Biochemist: The target is a DUF1905 domain-containing protein from Actinomycetes: MEATFDGELIYWRGPSPWHFVRVPDAVADAIHAEAAELTYGWGCIPASVRTGDTTWTTSLFPKDGSYLVPVKFAVLRAEELDLGDMVRLTLRIGPTTR

The starting antibody Fv, numbered sequentially along each chain, is: VH: QVQLVQSGAEVKKPGASVKVSCKASGYTFTKHPMHWVRQAPGQGLEWVGWINPNSGKTFYAQKFRGRVTMTRDTSISTAYMELSRLRSDDTAVYYCARLSRRDDIGPGWLDPWGRGTLVTVSS VL: QAVLTQPPSVSGAPGQRVTISCTGSSSNIGDGYSVHWYQQLPGTAPKLLIYENNKRPSGVPDRFSGSKSGTSASLAITGLQAEDEADYYCQSYDDSIHGGVFGGGTQLTVL

Predicted complex (target, then binder):
């Protein structure tokens, strides 16, 4: 599946520090509908993400009924993103055929 | 209490197949992926693959593709790993291990582990 | 080859402190993924020792501790005891393969 949405860049210090964008509820519901077919054995959902001119590979973290999209440091630097920025993400979650 | 009980040791000849079982208890079998990890004598841990027991979806490390098949029987909470065309370097202890994770973040870890099944391949 | 690099062996005398390093890359620990540690006593299955970098399961003594920084993690054992003689493995998650990755293991010898 593919979805485009806007979200706020947040910092979350959990067990490991990360920059994230939270998936909006409507997109999270679409991911839930595919989750049984997309869940890999390590508890994350593989994803490809694009913002601006940058595309990266990551894994979605389930959290609080939705998902967090990790935003790598290289992406923050390349797209000149700062905490609190509204960013537009295009999210693709891969097929389970691999 | 969460337990993984594995089938007993096997002795096989090269070219044969082996099927190892892992019976789970103390938790909802279908809600946690099952991993298989092997360890050759004197060597480190080598990940073989995983099965999602709810869907039956599997993923195998590239080294084992074409020779390993992971299945499950949800009615008896049991996972299986079958390895075909055995070679002497397949001699190892084969472990099943359950994925555990905290729902708040990130990918998980393996807990508990089964006690292992020794598979010896010799002529 | 193990994706995470550990020293093959470390040693210490009873009562000493030892550390075991676990070095990854930007696609695993360096991306911010947590590190877990397993203890494998001779002749037994691996057992979870540390999870989520620094958390101990019930029954693991507080002389075992973990930390993570940059692309590396470390397991520390203080007050070393004879029963700590075991193999120790680190594990994390790697975005380039979308899966768990293991260290090669470290044999701890208590002198």
């Amino acid at each position: 599946m593919e979805a485009t949405f806007d979200g706020e860049l947040i910092y979350w210090r959990g067990p490991s520090p990360w920059h994230f964008v939270r998936v909006p509820d409507a997109v999270a519901d679409a991911i839930h509908a595919e989750a049984a077919e997309l869940t890999y054995g390590w508890g994350c959902i593989p994803a490809s993400v694009r913002t601006g001119d940058t595309t990266w590979t990551t894994s979605l973290f389930p959290k609080d009924g939705s998902y967090l999209v990790p935003v790598k440091f290289a992406v923050l630097r390349a797209e000149e993103l700062d905490l609190g920025d509204m960013v537009r993400l295009t999210l693709r979650i891969g097929p389970t055929t691999r | 209490q969460v337990q993984l009980v594995q089938s007993g040791a096997e002795v096989k000849k090269p070219g044969a197949s082996v099927k190892v079982s892992c019976k789970a208890s103390g938790y909802t079998f279908t809600k946690h992926p099952m991993h298989w990890v092997r360890q050759a004598p004197g060597q480190g841990l080598e990940w073989v693959g995983w099965i999602n027991p709810n869907s039956g979806k599997t993923f195998y490390a590239q080294k084992f593709r074409g020779r390993v098949t992971m299945t499950r029987d949800t009615s008896i909470s049991t996972a299986y790993m079958e390895l075909s065309r055995l070679r002497s370097d397949d001699t190892a202890v084969y472990y099943c291990a359950r994925l555990s994770r905290r729902d708040d973040i990130g990918p998980g870890w393996l807990d508990p582990w089964g006690r292992g099944t020794l598979v010896t391949v010799s002529s | 080859q193990a994706v995470l690099t550990q020293p093959p062996s470390v040693s210490g005398a009873p009562g000493q402190r030892v550390t075991i390093s676990c070095t990854g890359s930007s696609s695993n620990i360096g991306d911010g993924y947590s590190v877990h540690w397993y203890q494998q006593l001779p002749g037994t299955a691996p057992k979870l020792l540390i999870y989520e970098n620094n958390k101990r399961p019930s029954g693991v003594p507080d002389r075992f501790s973990g930390s993570k920084s940059g692309t590396s993690a470390s397991l520390a054992i203080t007050g070393l005891q004879a029963e700590d003689e075991a193999d120790y493995y680190c594990q994390s998650y790697d975005d380039s393969i979308h899966g768990g990755v293991f260290g090669g293991g470290t044999q701890l010898t208590v002198l």

Structural biologist: Every structure and binding effect here is a model's prediction, with nothing measured.

Biochemist: The first design has I to T at VH position 105, G to L at VL 32 and Y to V at VL 93. The isoleucine touches target W12, the glycine backbone hydrogen-bonds to target S16 and W18, and the tyrosine contacts target W42, C44 and S59. Is predicted binding weaker or stronger than at the start?

Structural biologist: Much weaker, most likely. VH T105 keeps target W12, and VL L32 lies against target W18, F61 and P70. VL V93 reaches only target W42, which may be the main cost, though the mutations come together.

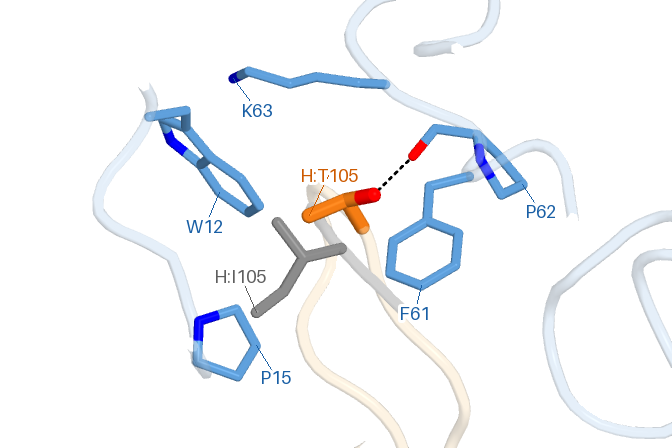
I to T at VH 105, with the old side chain gray, the new one orange, and target residues including W12, P15 and P62 blue. Throughout, dashed lines are the polar contacts of just the one model drawn; the description keeps to bonds found in a majority of the models.

Biochemist: VL H98 rests on target P46 and T57. True or false: H to N at that position strengthens predicted binding.

Structural biologist: False; predicted binding gets weaker. The smaller asparagine keeps target P46 but loses T57, and VL D95 loses its hydrogen bonds to target S59. The histidine ring may help seat CDR-L3 against that strand.

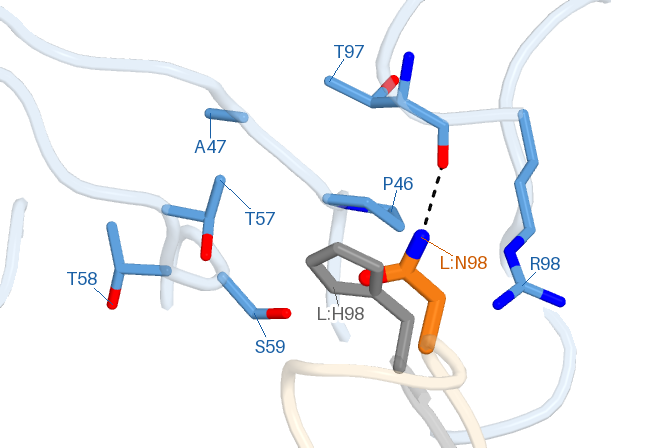
H to N at VL 98, near target P46, T57 and S59.

Biochemist: VH K57 has no steady contact, while VL D95 hydrogen-bonds to target S59 and forms a salt bridge with target K72. How do K to N at VH 57 and D to L at VL 95 alter recognition?

Structural biologist: Predicted recognition worsens sharply, and no reliable bound arrangement emerges. Leucine can supply neither the charge nor the side-chain hydrogen bonds of aspartate, a plausible cause.

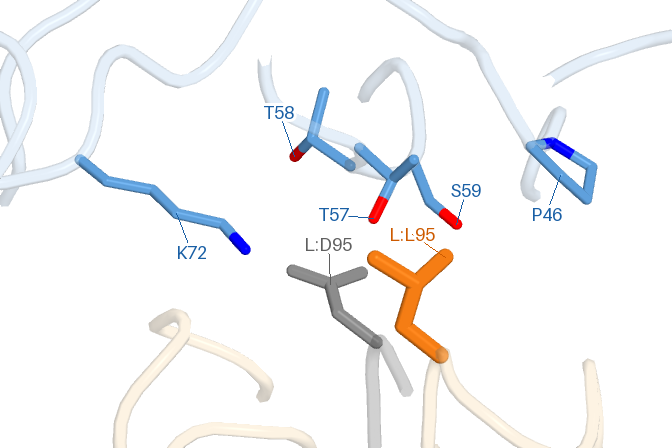
D to L at VL 95, near target T58, S59 and K72.

Biochemist: VH H35 hydrogen-bonds to the target's G41 backbone and touches its W42. How would modelled binding shift with H to L there, plus H to F at VL 98, beside target P46 and T57?

Structural biologist: It would likely weaken greatly. The new contacts are uncertain, but leucine cannot make that hydrogen bond, which may matter.

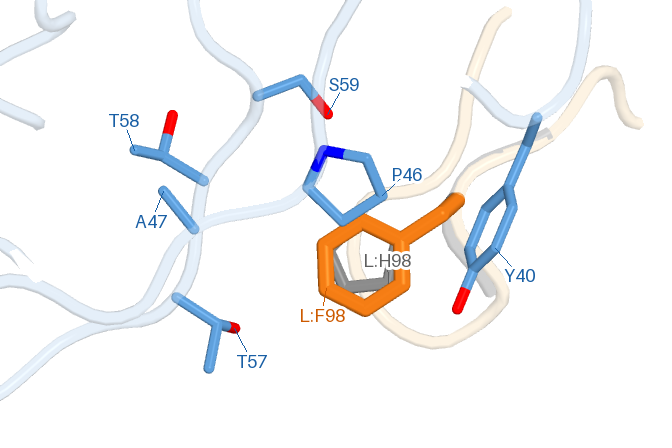
H to F at VL 98, near target Y40, P46 and T57.

Biochemist: In VH, take D to L at position 103, I to E at 105 and L to V at 110. The originals graze target K63, touch target W12 and press on target W42, respectively. Where does this design stand against the running best?

Structural biologist: Far behind in predicted binding, with no dependable placement. Shortening a side chain against target W42 or putting a charge beside target W12 could each hurt.

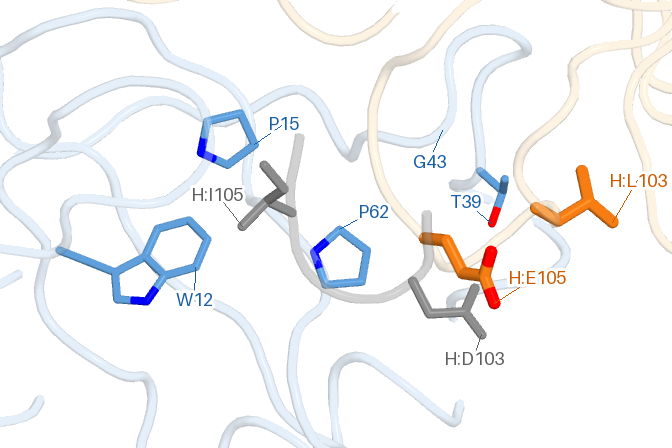
I to E at VH 105 and D to L at VH 103, overlaid on the earlier pose near target W12, P15 and P62.

Biochemist: Next come P to S at VH 107, N to S at VL 53 and Y to F at VL 93. The proline contacts target C44 and F61, the asparagine hydrogen-bonds to target P15 and S16, and the tyrosine to target S59. Is expected binding weaker or stronger?

Structural biologist: Much weaker, most likely, and the complex is unresolved. Phenylalanine lacks the bonding hydroxyl, and the serines offer less surface or reach, so several losses may add up.

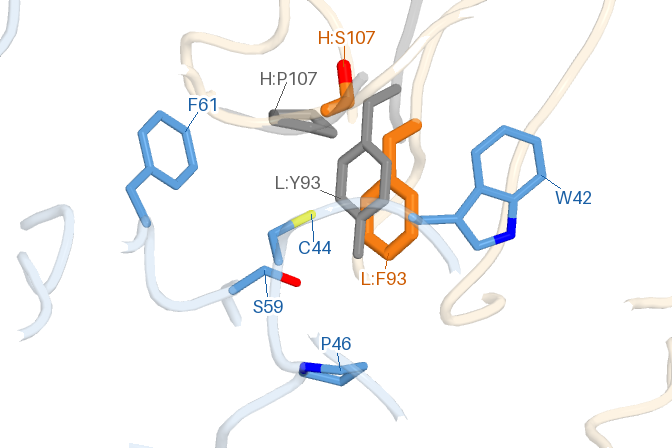
Y to F at VL 93 and P to S at VH 107, near target W42, C44, S59 and F61.

Biochemist: VL Y93 spans target W42, C44 and S59. True or false: Y to L at that position alone strengthens predicted binding.

Structural biologist: False; modelled binding gets far weaker. Leucine retains only target W42, and new VH hydrogen bonds to the target backbone at Y40 and P62 do not compensate. This site seems to need tyrosine's reach and polar tip.

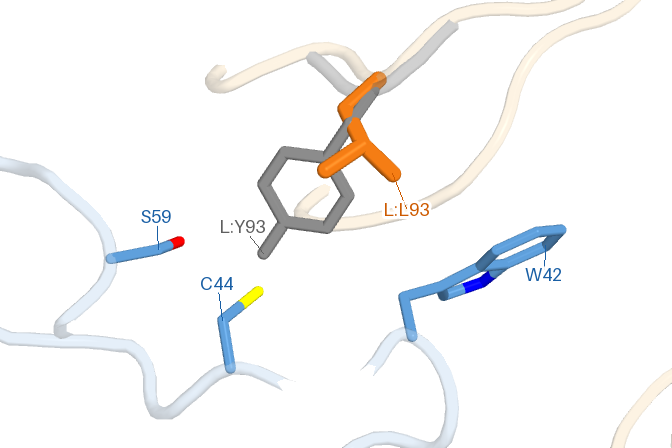
Y to L at VL 93, near target W42, C44 and S59.

Biochemist: Consider W to Y at VH 50, G to A at VL 32 and G to M at VL 99. The tryptophan lies on target Y40 and G41, VL G32 bonds to target S16 and W18, and VL G99 grazes target W42. How does recognition change?

Structural biologist: Predicted recognition improves, and all three mutations enter the running best. VH Y50 keeps the packing and adds a hydrogen bond to the target's T39 backbone. VL A32 trades its hydrogen bonds for nonpolar contact with target W18 and F20, while VL M99 still only brushes target W42. Either new interaction could explain the gain, but neither is isolated.

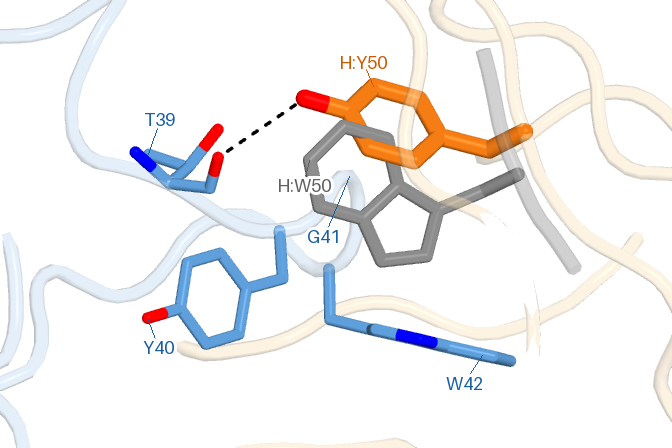
W to Y at VH 50, near target T39, Y40 and G41.

Biochemist: VH Y50 now bonds to target T39, VL D31 contacts target W18 and pairs with target K72, and VL G100 skims target W42. How would modelled binding shift with Y to W at VH 50, D to A at VL 31 and G to R at VL 100?

Structural biologist: It would likely weaken greatly, with no trustworthy pose. The starting design accommodates that tryptophan, so I suspect the lost salt bridge or the bulky arginine more.

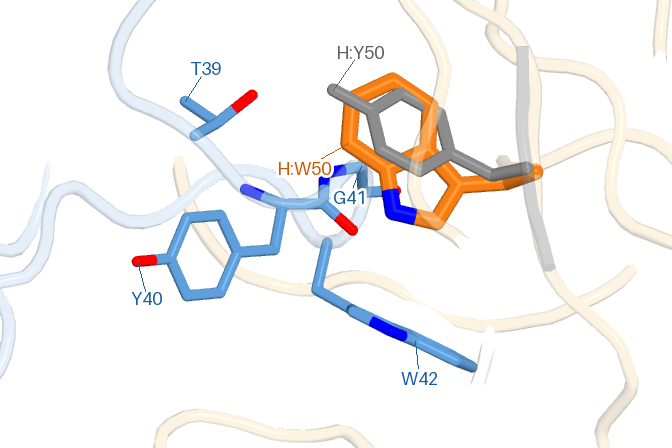
Y to W at VH 50, overlaid on the earlier pose near target T39, Y40 and G41.

Biochemist: The next design has F to Y at VH 59, G to L at VH 106 and G to Y at VL 30. The phenylalanine touches target Y40, VH G106 bonds backbone to backbone with target P62, and VL G30 grazes target W18. Where does it stand relative to the running best?

Structural biologist: Behind in predicted binding. VH L106 reaches target C44, S59 and F61, and VL Y30 meets target K72, but VH Y59 has no steady contact and VH P107 loses its packing. The leucine seems to displace the proline.

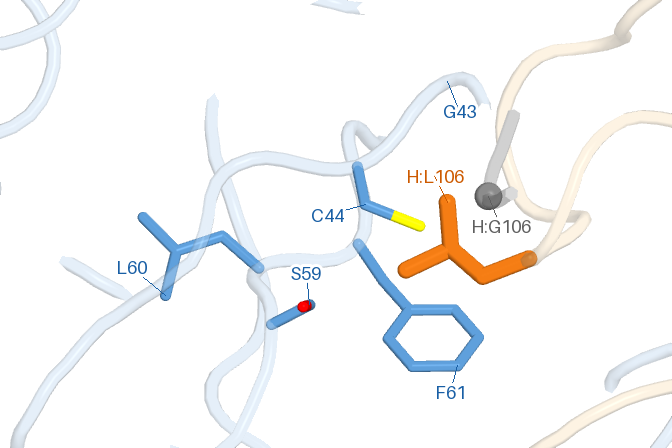
G to L at VH 106, with the old binder overlaid on the new pose near target C44, S59 and F61.

Biochemist: VH L99 sits against target W42, and VL A32 against target W18 and F20. With L to N at VH 99 and A to G at VL 32, is predicted binding weaker or stronger?

Structural biologist: Much weaker, most likely. The geometry is uncertain, but both mutations remove nonpolar surface beside aromatic rings, which probably costs packing.

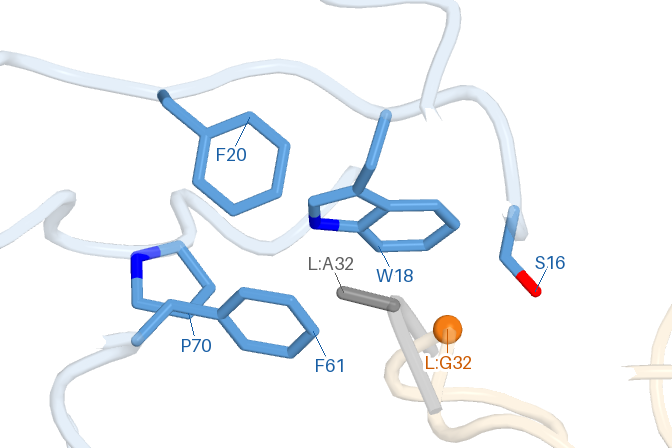
A to G at VL 32, overlaid on the earlier pose near target W18, F20 and F61.

Biochemist: VL G100 hardly reaches target W42. True or false: G to Y at that position strengthens predicted binding.

Structural biologist: False; computed binding gets far weaker, and no convincing complex forms. As a lone mutation, it suggests there is little room here, or that the loop needs glycine's backbone freedom.

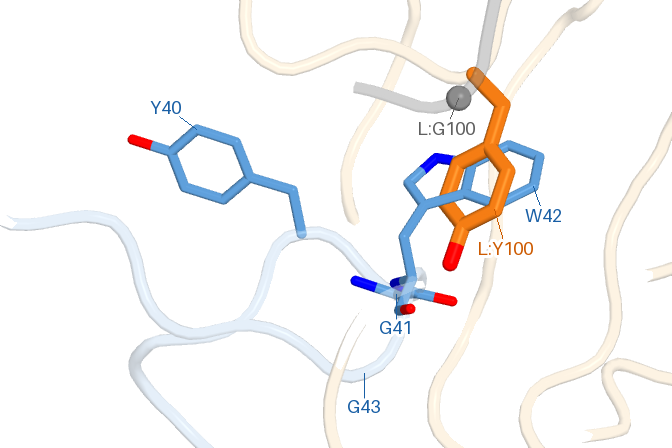
G to Y at VL 100, overlaid on the earlier pose near target G41, W42 and G43.

Biochemist: VH P107 contacts target C44 and F61, and VH G108 shares a backbone hydrogen bond with target W42. How do P to L at position 107 and G to F at 108 alter recognition?

Structural biologist: Predicted recognition worsens. VH F108 lies against target W42 and C44 without the backbone bond, and VH L107 moves to target P15. The added bulk probably reseats CDR-H3.

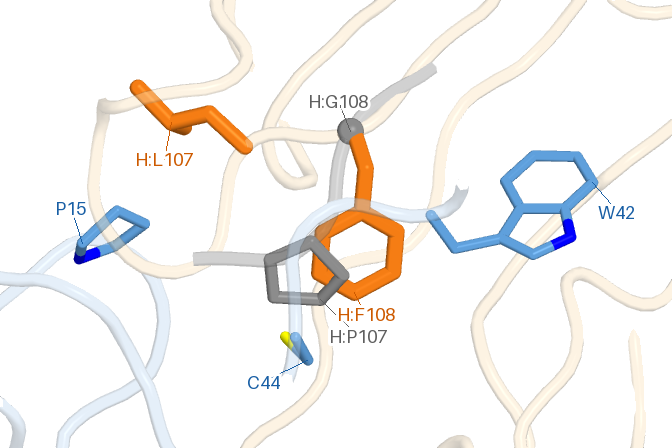
P to L at VH 107 and G to F at VH 108, with the old binder overlaid on the new pose near target P15, W42 and C44.

Biochemist: VH P33 touches target G41, and VH R101 both touches and hydrogen-bonds to target G43. How would modelled binding shift with P to D at position 33 and R to K at 101?

Structural biologist: It would probably strengthen, and both are carried forward. VH D33 and K101 touch the same target glycines, minus the hydrogen bond, so the contacts don't explain the gain.

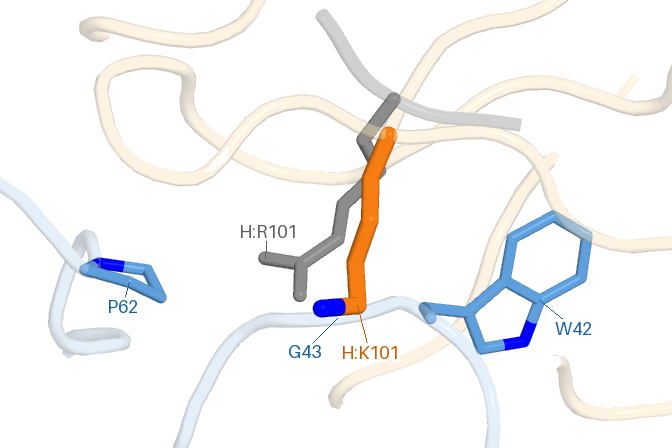
R to K at VH 101, near target W42, G43 and P62.

Biochemist: In VL, take D to E at position 31, Y to E at 33 and G to I at 100. The aspartate pairs with target K72, the tyrosine contacts target S59 and F61, and the glycine skims target W42. Where does this design stand?

Structural biologist: Far behind the running best in expected binding, with no settled pose. Replacing VL G100 again looks suspect, as does exchanging an aromatic ring for a charge beside target F61.

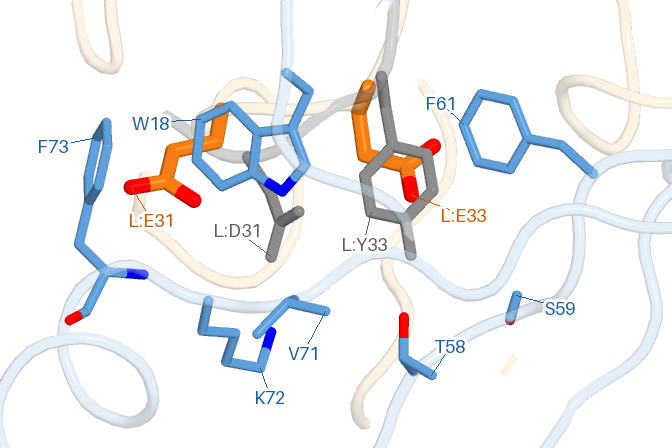
Y to E at VL 33 and D to E at VL 31, overlaid on the earlier pose near target W18, F61 and K72.

Biochemist: VH I105 now rests on target P15. With I to G at that position, is predicted binding weaker or stronger?

Structural biologist: Stronger, most likely, and the mutation joins the running best. VH G105 bonds backbone to backbone with target P62, while VH D104 gains contact with target K63 and a hydrogen bond to the target's D64 backbone. Glycine's flexibility probably lets the loop settle along that strand.

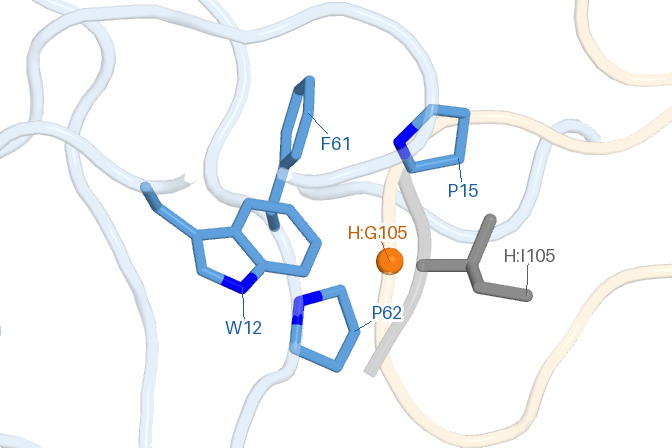
I to G at VH 105, near target W12, P15 and P62.

Biochemist: VH K57 now contacts target E37 and Y40, VH K101 touches target G43, and VL A32 meets target W18 and F61. True or false: K to N at VH 57, K to R at VH 101 and A to G at VL 32 strengthen predicted binding.

Structural biologist: False; predicted binding gets far weaker. The new residues hydrogen-bond to target A36, G43 and S16, respectively, but packing at VH 57 and VL 32 disappears, and VH D104 leaves target K63 and D64. Those losses apparently outweigh the new bonds.

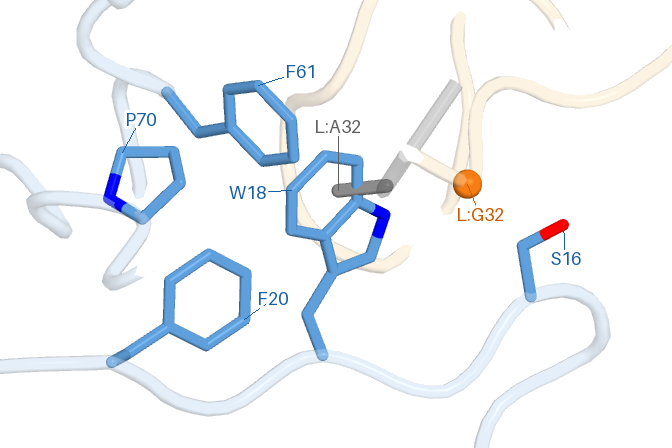
A to G at VL 32, near target S16, W18 and F61.

Biochemist: Which design is best overall?

Structural biologist: The one carrying VH D33, Y50, K101 and G105 with VL A32 and M99, predicted to bind far better than the start: VH: QVQLVQSGAEVKKPGASVKVSCKASGYTFTKHDMHWVRQAPGQGLEWVGYINPNSGKTFYAQKFRGRVTMTRDTSISTAYMELSRLRSDDTAVYYCARLSKRDDGGPGWLDPWGRGTLVTVSS VL: QAVLTQPPSVSGAPGQRVTISCTGSSSNIGDAYSVHWYQQLPGTAPKLLIYENNKRPSGVPDRFSGSKSGTSASLAITGLQAEDEADYYCQSYDDSIHMGVFGGGTQLTVL

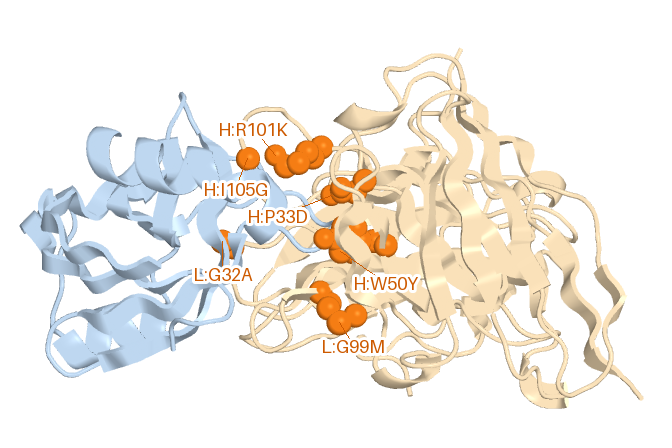
The whole final complex, with the target pale blue, the binder pale orange and side chains that differ from the start as orange spheres.

Biochemist: What does this target want from a binder?

Structural biologist: The predictions favor enclosing target W42 with aromatic and aliphatic side chains, namely VH W47, L99 and L110 and VL Y93, while VH H35 and G108 hydrogen-bond to that loop's backbone. They favor tyrosine at VL 93 to reach target S59, histidine at VL 98, and aspartates at VL 31 and 95 facing target K72. Glycine suits VH 105 and VL 100, and proline suits VH 107. VH D33, Y50 and K101 and VL A32 and M99 are favored only as parts of combinations.

The predictions argue against adding bulk at VL 100 or VH 106 to 108, trimming the packing around target W42, and replacing hydrogen-bonding side chains with purely nonpolar ones.